# Reading an antibody interface, one substitution at a time

The target is a DUF7264 domain-containing protein from Nocardioides kribbensis, and the sequence shown may be one domain of it.

Target: MTTLKLGVDPGDMELILTDGADFRADIIKEEGGVDTNWPAGTSLTLSITGDAATYAWPAVIAGATASWSVDKADTALIAARSKVRLIYVNGTTDRVLFSGVVSRRG

The binder is an antibody Fv, a heavy and a light variable domain, numbered sequentially along each chain.

Starting design: VH: QVQLQQPGTELVKPGASVKLSCKASGYTFLNYYMHWVKQRPGQGLEWIGHIFPAIGVTNYNEKFKRMATLTVDKSSSTAYMQLSSLTSEDSAVYYCARTLGPNNRALGYWGQGTSVTVSS VL: EIQMTQTTSSLSASLGDRVTISCRASQDIKNYLNWYQQKPDGTVKLLIYYASKLQSGVPSRFSGSGSGTDYSLTISNLEQEDIATYFCQQSLSWLQTFGGGTKLEIK

Folding the sequences together gives this model.
Amino acid sequence: MTTLKLGVDPGDMELILTDGADFRADIIKEEGGVDTNWPAGTSLTLSITGDAATYAWPAVIAGATASWSVDKADTALIAARSKVRLIYVNGTTDRVLFSGVVSRRG
Amino acid sequence: QVQLQQPGTELVKPGASVKLSCKASGYTFLNYYMHWVKQRPGQGLEWIGHIFPAIGVTNYNEKFKRMATLTVDKSSSTAYMQLSSLTSEDSAVYYCARTLGPNNRALGYWGQGTSVTVSS
Amino acid sequence: EIQMTQTTSSLSASLGDRVTISCRASQDIKNYLNWYQQKPDGTVKLLIYYASKLQSGVPSRFSGSGSGTDYSLTISNLEQEDIATYFCQQSLSWLQTFGGGTKLEIK
Repeated sequence: MTTLKLGVDPGDMELILTDGADFRADIIKEEGGVDTNWPAGTSLTLSITGDAATYAWPAVIAGATASWSVDKADTALIAARSKVRLIYVNGTTDRVLFSGVVSRRG
Repeated sequence: QVQLQQPGTELVKPGASVKLSCKASGYTFLNYYMHWVKQRPGQGLEWIGHIFPAIGVTNYNEKFKRMATLTVDKSSSTAYMQLSSLTSEDSAVYYCARTLGPNNRALGYWGQGTSVTVSS
Repeated sequence: EIQMTQTTSSLSASLGDRVTISCRASQDIKNYLNWYQQKPDGTVKLLIYYASKLQSGVPSRFSGSGSGTDYSLTISNLEQEDIATYFCQQSLSWLQTFGGGTKLEIK
């Protein structure tokens, strides 16, 4: 019972969208319980794959905090169970940090 | 100072392709959608499509999907639109435009436009 | 697809006049309505976003109003530099659409 696994799996995520509401969320980068700034030049994007289109929702980064503020007009376009990924880009580094699905709340 | 630099003119033969450039400066290129808009002489504005540079996400107006391809070069902060199989109907000014903010779809900053002439 | 209509394709006015340009959407666009100015040399700039918010650097004689399907751009105290074509545009959806434009000339 030995399978060699090479590579790093993304974490699991769920993107929760509420009908009729904006999407607002923050994430804070921490190392050892201490807030640590995102590296300079970081782009953090929620990539959401729908049937006819793919949507990119970029975060605004300030220090250790990455923030989303997405209008309800945009959140209304997203179907439940849509695939979502949180994508980190910085220089030559492209990583999927988290992967999961959209859940809608009524 | 946000600036979008486009070449002024392109002359192209029918049936050929052209690759239009839009060089961005004065902001973080990766974090804003770049849009492309067509205007035929004496006509209104038509939205072609957009690209999000950090991850290469594109969406197109169905009218242009078979002829337009949007790409970026992150290292040079340059967006490109390739137009293929050109006819005289494709003679127009083509603008690039950046959104007002990362999550604001108003087109806040515009290039000067590239005038494409398709002639035999 | 959301269609945008500017029924007035051109109008003439005198310096100092107050001018109103109308725009109608085929459905409620919830104030996601933007106005652009295109000068005769082809230069385009954003004037108004979210129906009534003035873009930085735009003179206060420009104002936007409206809701639902009916929107207006008002230019008070017309100046020579206001000779341009004005376009409305909806940004409710990612598939953005423009009105046909209203060309403003000064007598």

The site is mostly a strand surface. Target T45, P58, I87 and V89 offer small or greasy patches, exposed backbone offers hydrogen bonds, and D71, D74 and D94 add negative charge. In the starting design, heavy Y33, F52 and I55 cover the strands, heavy R105 forms a salt bridge with D74, and light Y32 and W94 cover the edge near D71 and Y55.

All structures and binding verdicts here are computed, not measured. Each round changes the baseline, the best design so far, and a change is kept only if the result ranks higher.

## 1. Heavy N31S and I55E

Problem: In CDR-H1, heavy N31 only grazes target S43 and P58. In CDR-H2, heavy I55 rests against T45 and I87. What happens when N31S shortens the first and I55E puts a charge on the second?

Solution: The pair is predicted to be severely harmful, and the baseline stands. The model no longer settles on a bound arrangement, so there are no new contacts to read. The likelier culprit is E55, whose negative charge would sit poorly against greasy I87, though the round does not separate the two.

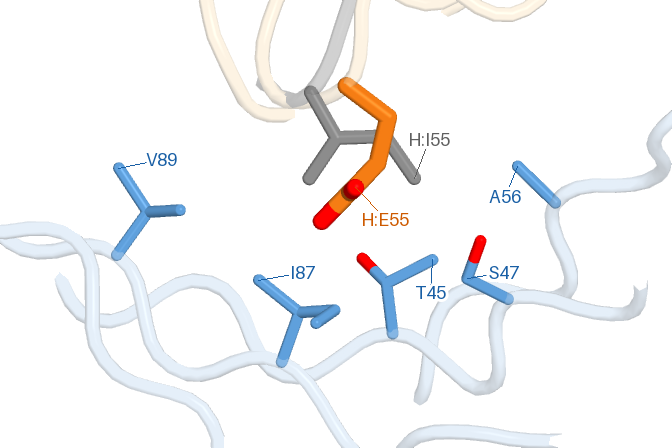
Heavy I55E, old side chain gray and new one orange, with target T45, S47, A56, I87 and V89 in blue. Only one of the repeated predictions is pictured each time, with dashes for its possible hydrogen bonds; the description keeps to bonds found in a majority of the models.

## 2. Heavy P102Y and N103Q, light I29V

Problem: In CDR-H3, heavy P102 lightly meets target P58, and the N103 side chain hydrogen-bonds to the backbone of S69. Light I29, in CDR-L1, has no steady contact. Do P102Y, N103Q and light I29V together alter the outcome?

Solution: Predicted binding is essentially unchanged, so the baseline stays. Y102 now lies against A59 and V60, while the Q103 side chain bonds to the backbone of P58 instead of S69. Glutamine keeps asparagine's amide group, which may be why one hydrogen bond can stand in for another.

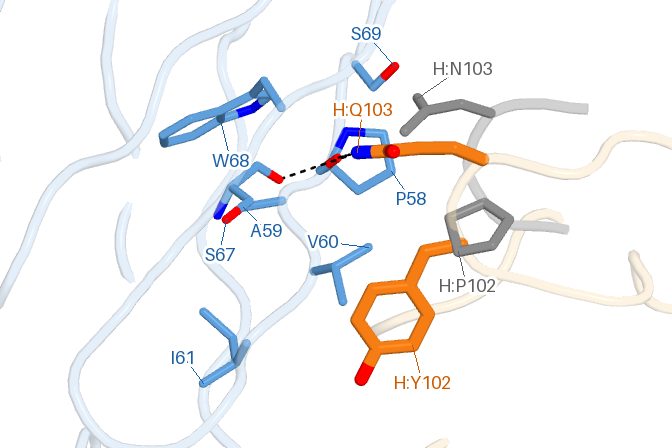
Heavy P102Y and N103Q near target P58, A59, V60, S67, W68 and S69.

## 3. Heavy I55L, light Y32K

Problem: Heavy I55 still covers target T45 and I87. Light Y32, in CDR-L1, hydrogen-bonds to D71 and rests on D71 and A73. Can I55L and light Y32K improve on this?

Solution: The pair ranks higher by the model and becomes the new baseline. L55 keeps both of its neighbors, and K32 stays against D71. Heavy T28, L30 and N31 gain contacts with G41, V89 and S43, while heavy N59 and N103 each lose a backbone hydrogen bond and light W94 loses A53. Lysine's positive charge beside D71 may help, but the gain belongs to the pair.

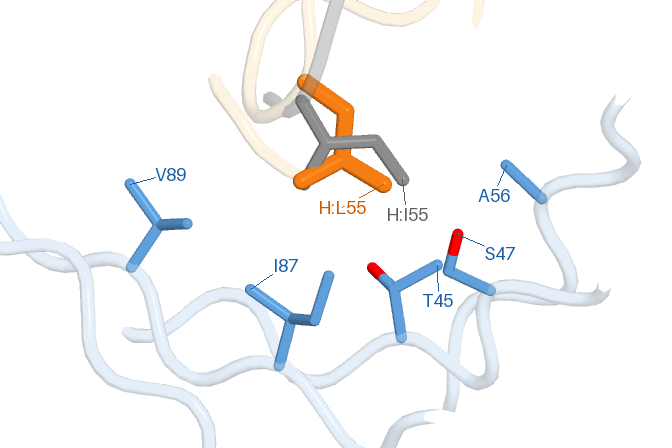
Heavy I55L beside target T45, S47, A56, I87 and V89.

## 4. Heavy N31L and Y33M

Problem: In the new baseline, heavy N31 lies on target S43 and hydrogen-bonds to it and to the backbone of A59. Heavy Y33, also in CDR-H1, bonds to the backbone of A56 and covers P58. Can greasy side chains, N31L and Y33M, replace them?

Solution: This version is far less likely to bind, by the model, and the baseline holds. No reliable bound arrangement emerges. Leucine and methionine cannot replace the hydrogen bonds of N31 and Y33, which probably matters, but either change could be the main cause.

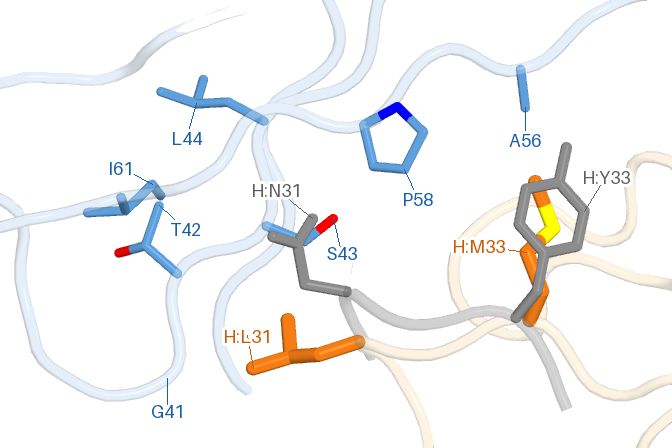
Heavy N31L and Y33M near target G41, T42, S43, L44, A56, P58 and I61.

## 5. Heavy Y33V, N103Y and R105K

Problem: Heavy Y33 holds A56 and P58 of the target. N103 touches P58, V60, S67, W68 and S69 only lightly, and R105, in CDR-H3, pairs with D74. What do Y33V, N103Y and R105K do together?

Solution: Predicted binding is drastically reduced, and the baseline is kept. The interface is not confidently modelled. Valine lacks both the ring and the hydroxyl of Y33, a plausible weakness, yet three simultaneous changes leave the blame shared.

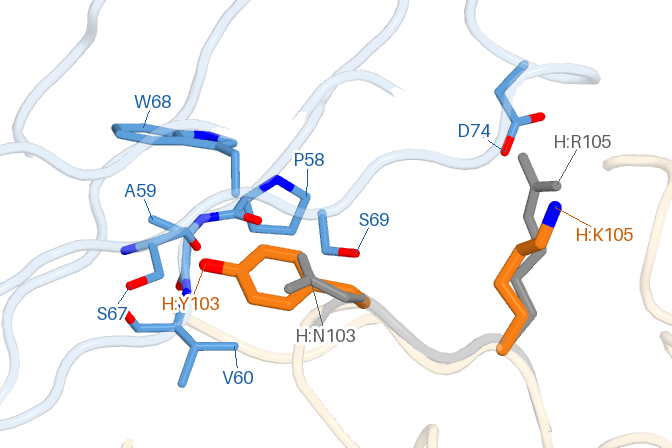
Heavy N103Y and R105K laid onto the earlier design's pose, near target P58, A59, V60, S67, W68, S69 and D74.

## 6. Heavy L30I and P102R

Problem: Heavy L30, in CDR-H1, rests on target V89, and P102 covers P58, A59 and V60. How much does the model care about L30I and P102R?

Solution: Very little: the pair is predicted to be harmless, and the baseline does not move. I30 still meets V89. The R102 side chain bonds to the backbone of T42 and keeps V60. Heavy N59 and light W94 gain contacts, while T28 loses G41 and N31 loses its bond to A59. Arginine's long, polar side chain perhaps makes up for the proline contacts it gives up.

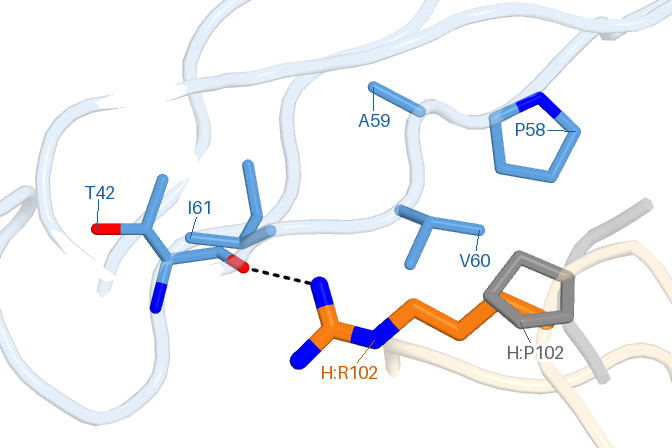
Heavy P102R near target T42, P58, A59, V60 and I61.

## 7. Heavy L30Y and N103Y

Problem: Heavy L30 still rests on target V89, and N103 still skims the stretch from P58 to S69. Is there room for a tyrosine at both places, L30Y and N103Y?

Solution: The design ranks far lower, so the baseline remains. The model offers no dependable placement for either ring. Tyrosine's bulk may be too much at one site or both, but the round cannot say which.

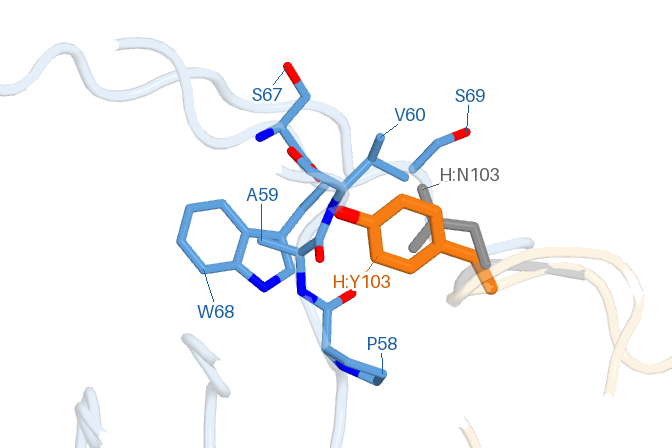
Heavy N103Y laid onto the earlier design's pose, near target P58, A59, V60, S67, W68 and S69.

## 8. Heavy Y33L, A54L and R105H

Problem: Heavy Y33 bonds to the backbone of target A56 and covers P58, A54 in CDR-H2 sits against V89, and R105 pairs with D74. What follows from Y33L, A54L and R105H?

Solution: The trio is predicted to be deeply harmful, and the baseline survives. Its contacts cannot be read with confidence. Leucine is much larger than alanine and may crowd the space near V89, although the other two changes may matter as much.

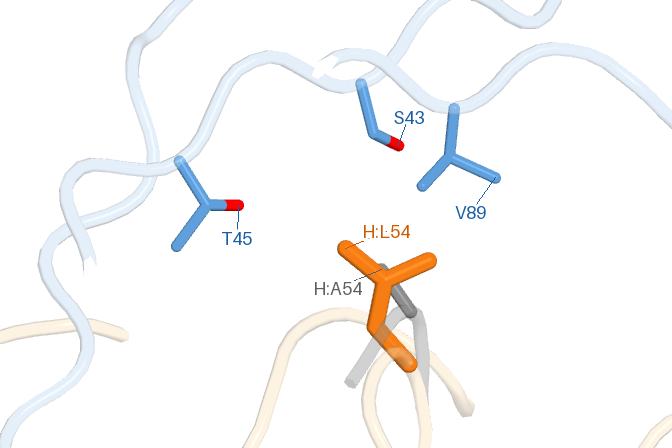
Heavy A54L near target S43, T45 and V89.

## 9. Heavy N31W

Problem: Heavy N31 rests on target S43, with hydrogen bonds to S43 and the backbone of A59. This time it changes alone. Does the much larger N31W hold the same ground?

Solution: Not as well: predicted binding is reduced, and the baseline stays. W31 lies on G41 and S43, and its side chain bonds to the backbone of T42. Light W94 gains Y55 and L77, but heavy T28, L30 and P102 lose contacts with G41, V89 and V60. The bulky ring probably disturbs its neighbors, costing more than it adds.

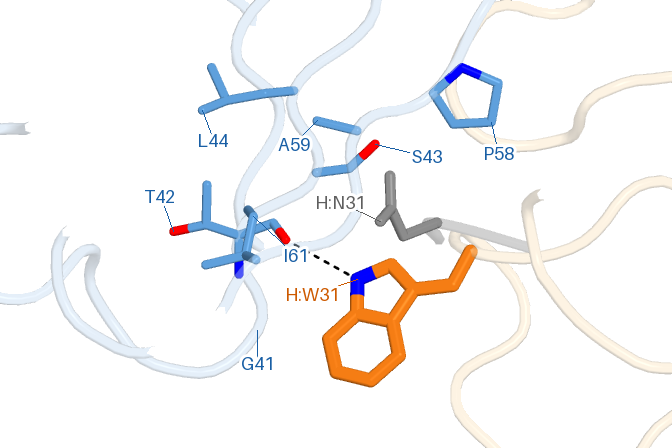
Heavy N31W near target G41, T42, S43, L44, P58, A59 and I61.

## 10. Heavy L30Y and Y33Q

Problem: Heavy L30 covers target V89, while Y33 serves A56 and P58. Glutamine can still form hydrogen bonds, so is Y33Q tolerable alongside L30Y?

Solution: By the model, this pair is far less likely to bind, and the baseline is unchanged. The bound arrangement is again unresolved. Q33 keeps polarity but loses the aromatic ring that covers P58, a reasonable suspect, though L30Y may contribute.

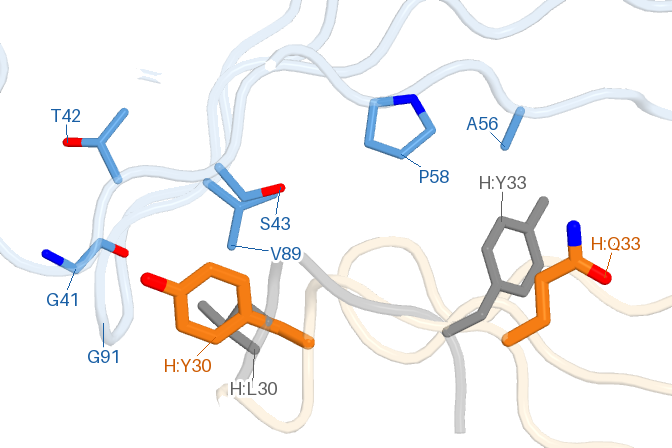
Heavy L30Y and Y33Q near target G41, T42, S43, A56, P58, V89 and G91.

## 11. Heavy Y33L, P102A and R105M

Problem: Heavy Y33 holds A56 and P58 of the target, P102 covers P58, A59 and V60, and R105 pairs with D74. What remains after Y33L, P102A and R105M?

Solution: Very little, as predicted binding falls sharply and the baseline carries on. No trustworthy contacts replace the old ones. Methionine has no charge to offer D74, which likely hurts, but the three effects cannot be separated.

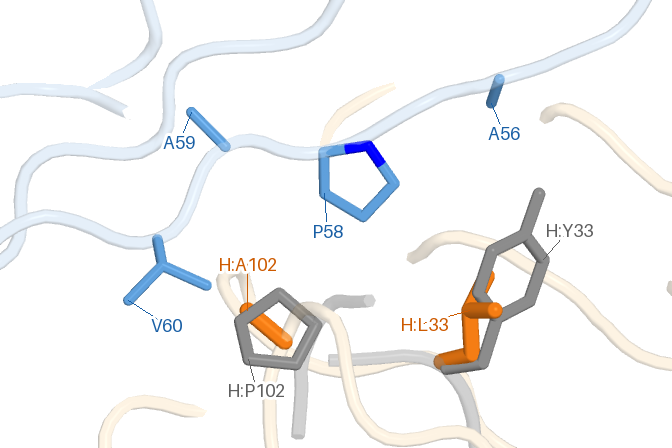
Heavy Y33L and P102A near target A56, P58, A59 and V60.

## 12. Light W94Y

Problem: Light W94, in CDR-L3, has no steady target contact in the baseline. What does W94Y do on its own?

Solution: It is predicted to be helpful and becomes part of the baseline. Y94 rests on target Y55 and L77 and hydrogen-bonds to W57. A smaller aromatic ring with a hydroxyl may suit this partly greasy, partly polar spot.

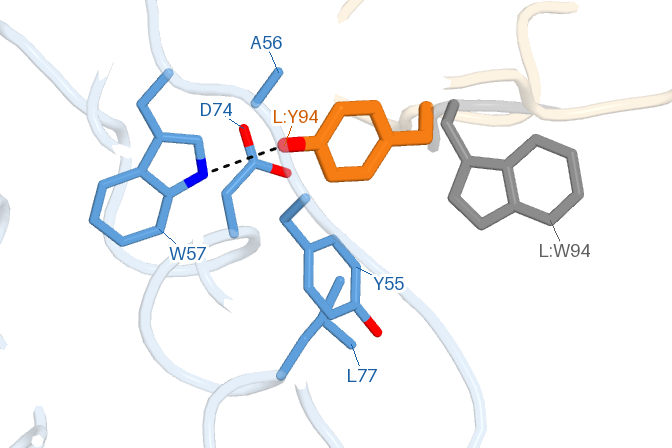
Light W94Y near target Y55, A56, W57, D74 and L77.

## 13. Heavy L55I and N103Q

Problem: Heavy L55 covers target T45 and I87, and N103 rests on V60. L55I restores the original residue, and N103Q lengthens the amide side chain. Does the pair gain anything?

Solution: Yes, it ranks higher and forms the new baseline. I55 now meets A56 as well as T45 and I87. The Q103 side chain bonds to the backbone of P58, S67 and S69 and keeps V60. N59 regains its bond to T54, while L30 loses V89 and N31 loses A59. Glutamine's extra length probably helps it reach the backbone, though L55I shares the credit.

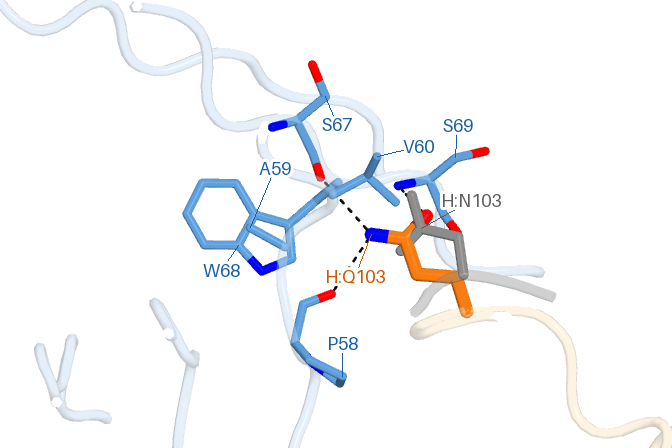
Heavy N103Q near target P58, A59, V60, S67, W68 and S69.

## 14. Heavy L30N and Q103T, light Y94F

Problem: Heavy L30 now only brushes target G41, S43, V89 and G91. Q103 holds three backbone positions and V60, and light Y94 covers Y55 and L77. Can L30N, Q103T and light Y94F do as well?

Solution: Together they are predicted to be harmful, so the baseline stays. N30 makes only light contact, T103 rests on P58 without Q103's hydrogen bonds, and F94 keeps Y55 and L77. N31 also loses its bond to S43. Threonine's shorter side chain is a likely weakness, but not an isolated one.

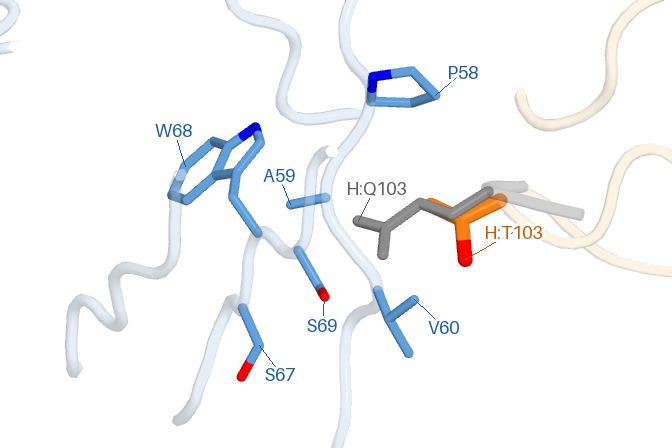
Heavy Q103T near target P58, A59, V60, S67, W68 and S69.

## 15. Heavy L30H and G108A, light K30S

Problem: Heavy L30 touches its neighbors only lightly. Heavy G108, in CDR-H3, has no steady target contact, and light K30, in CDR-L1, just grazes target K72. What do L30H, G108A and light K30S bring?

Solution: The trio is more likely to bind, by the model, and becomes the baseline. The H30 side chain bonds to the backbone of G41 and rests on V89, while A108 and S30 have no steady contact. I55 gains S47, and Q103 loses S69. Histidine offers polarity that leucine lacks, a plausible benefit, but the credit stays shared.

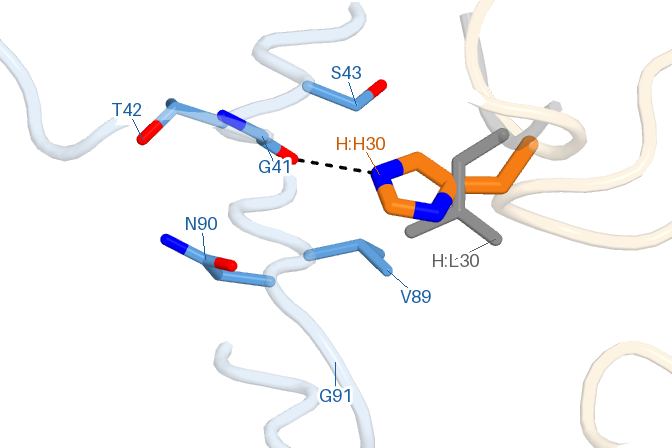
Heavy L30H near target G41, T42, S43, V89, N90 and G91.

## 16. Heavy A108G, light Y94W

Problem: Heavy A108 has no steady target contact, and light Y94 covers target Y55 and L77. Does reversing both, with A108G and light Y94W, undo anything?

Solution: The swap is predicted to be harmless, neither gain nor loss, so the baseline is kept. W94 still covers Y55 and L77, and its backbone bonds to D74. Heavy N59 gains Y55, and Q103 regains S69. Both residues are aromatic, which may be why they serve almost equally here.

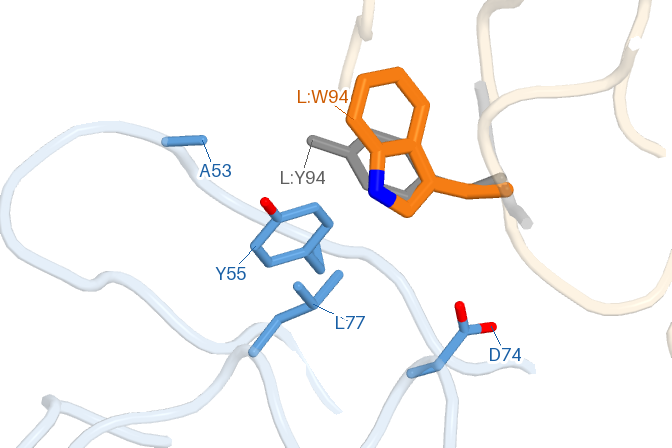
Light Y94W near target A53, Y55, D74 and L77.

## What this target wants from a binder

The best design is the baseline from round 15, predicted to be far better than the start. It differs by heavy L30H, N103Q and G108A, and light K30S, Y32K and W94Y.

Final design: VH: QVQLQQPGTELVKPGASVKLSCKASGYTFHNYYMHWVKQRPGQGLEWIGHIFPAIGVTNYNEKFKRMATLTVDKSSSTAYMQLSSLTSEDSAVYYCARTLGPQNRALAYWGQGTSVTVSS VL: EIQMTQTTSSLSASLGDRVTISCRASQDISNKLNWYQQKPDGTVKLLIYYASKLQSGVPSRFSGSGSGTDYSLTISNLEQEDIATYFCQQSLSYLQTFGGGTKLEIK

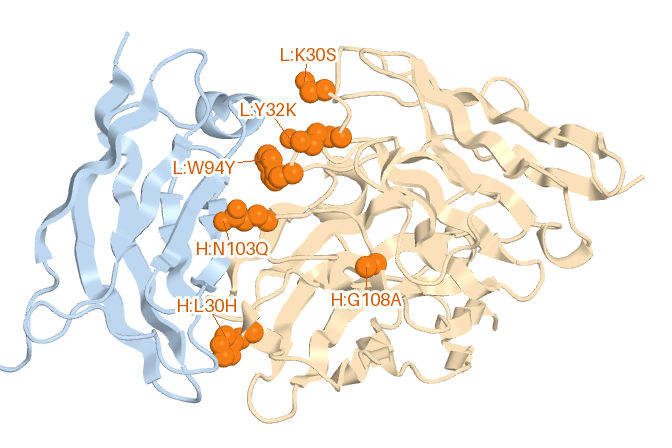
The whole final complex, target pale blue and binder pale orange, with side chains that differ from the start as orange spheres.

The predictions favor keeping tyrosine at heavy 33, where its side chain bonds to the backbone of A56 and covers P58. Leucine, methionine, valine and glutamine all appear in failed designs, though always with other changes. Heavy R105 deserves similar caution: its salt bridge with D74 is present in the best design, and lysine, histidine and methionine were tried only alongside changes at Y33.

Heavy 55 wants a greasy side chain against T45 and I87. Isoleucine and leucine both appear in improved designs, while glutamate appears in a failed one. At heavy 31, asparagine is favored over tryptophan, the one replacement tested alone there.

Glutamine looks well suited to heavy 103, reaching backbone along the P58 to S69 stretch; tyrosine and threonine fare worse in combinations. Histidine at heavy 30 is promising but not isolated, and tyrosine there appears only in failures. Heavy 102 is more forgiving, since tyrosine and arginine both come through in neutral rounds.

On the light chain, lysine at 32 forms a salt bridge with D71 in the best design, and position 94 favors an aromatic residue over Y55 and L77. Tyrosine helped there when tested alone, though tryptophan later did about as well. Overall, the predictions favor positive charge near D71 and D74, side chains that can bond to exposed backbone, and modest greasy cover on the strands. They advise against negative charge at heavy 55 and added bulk at heavy 31.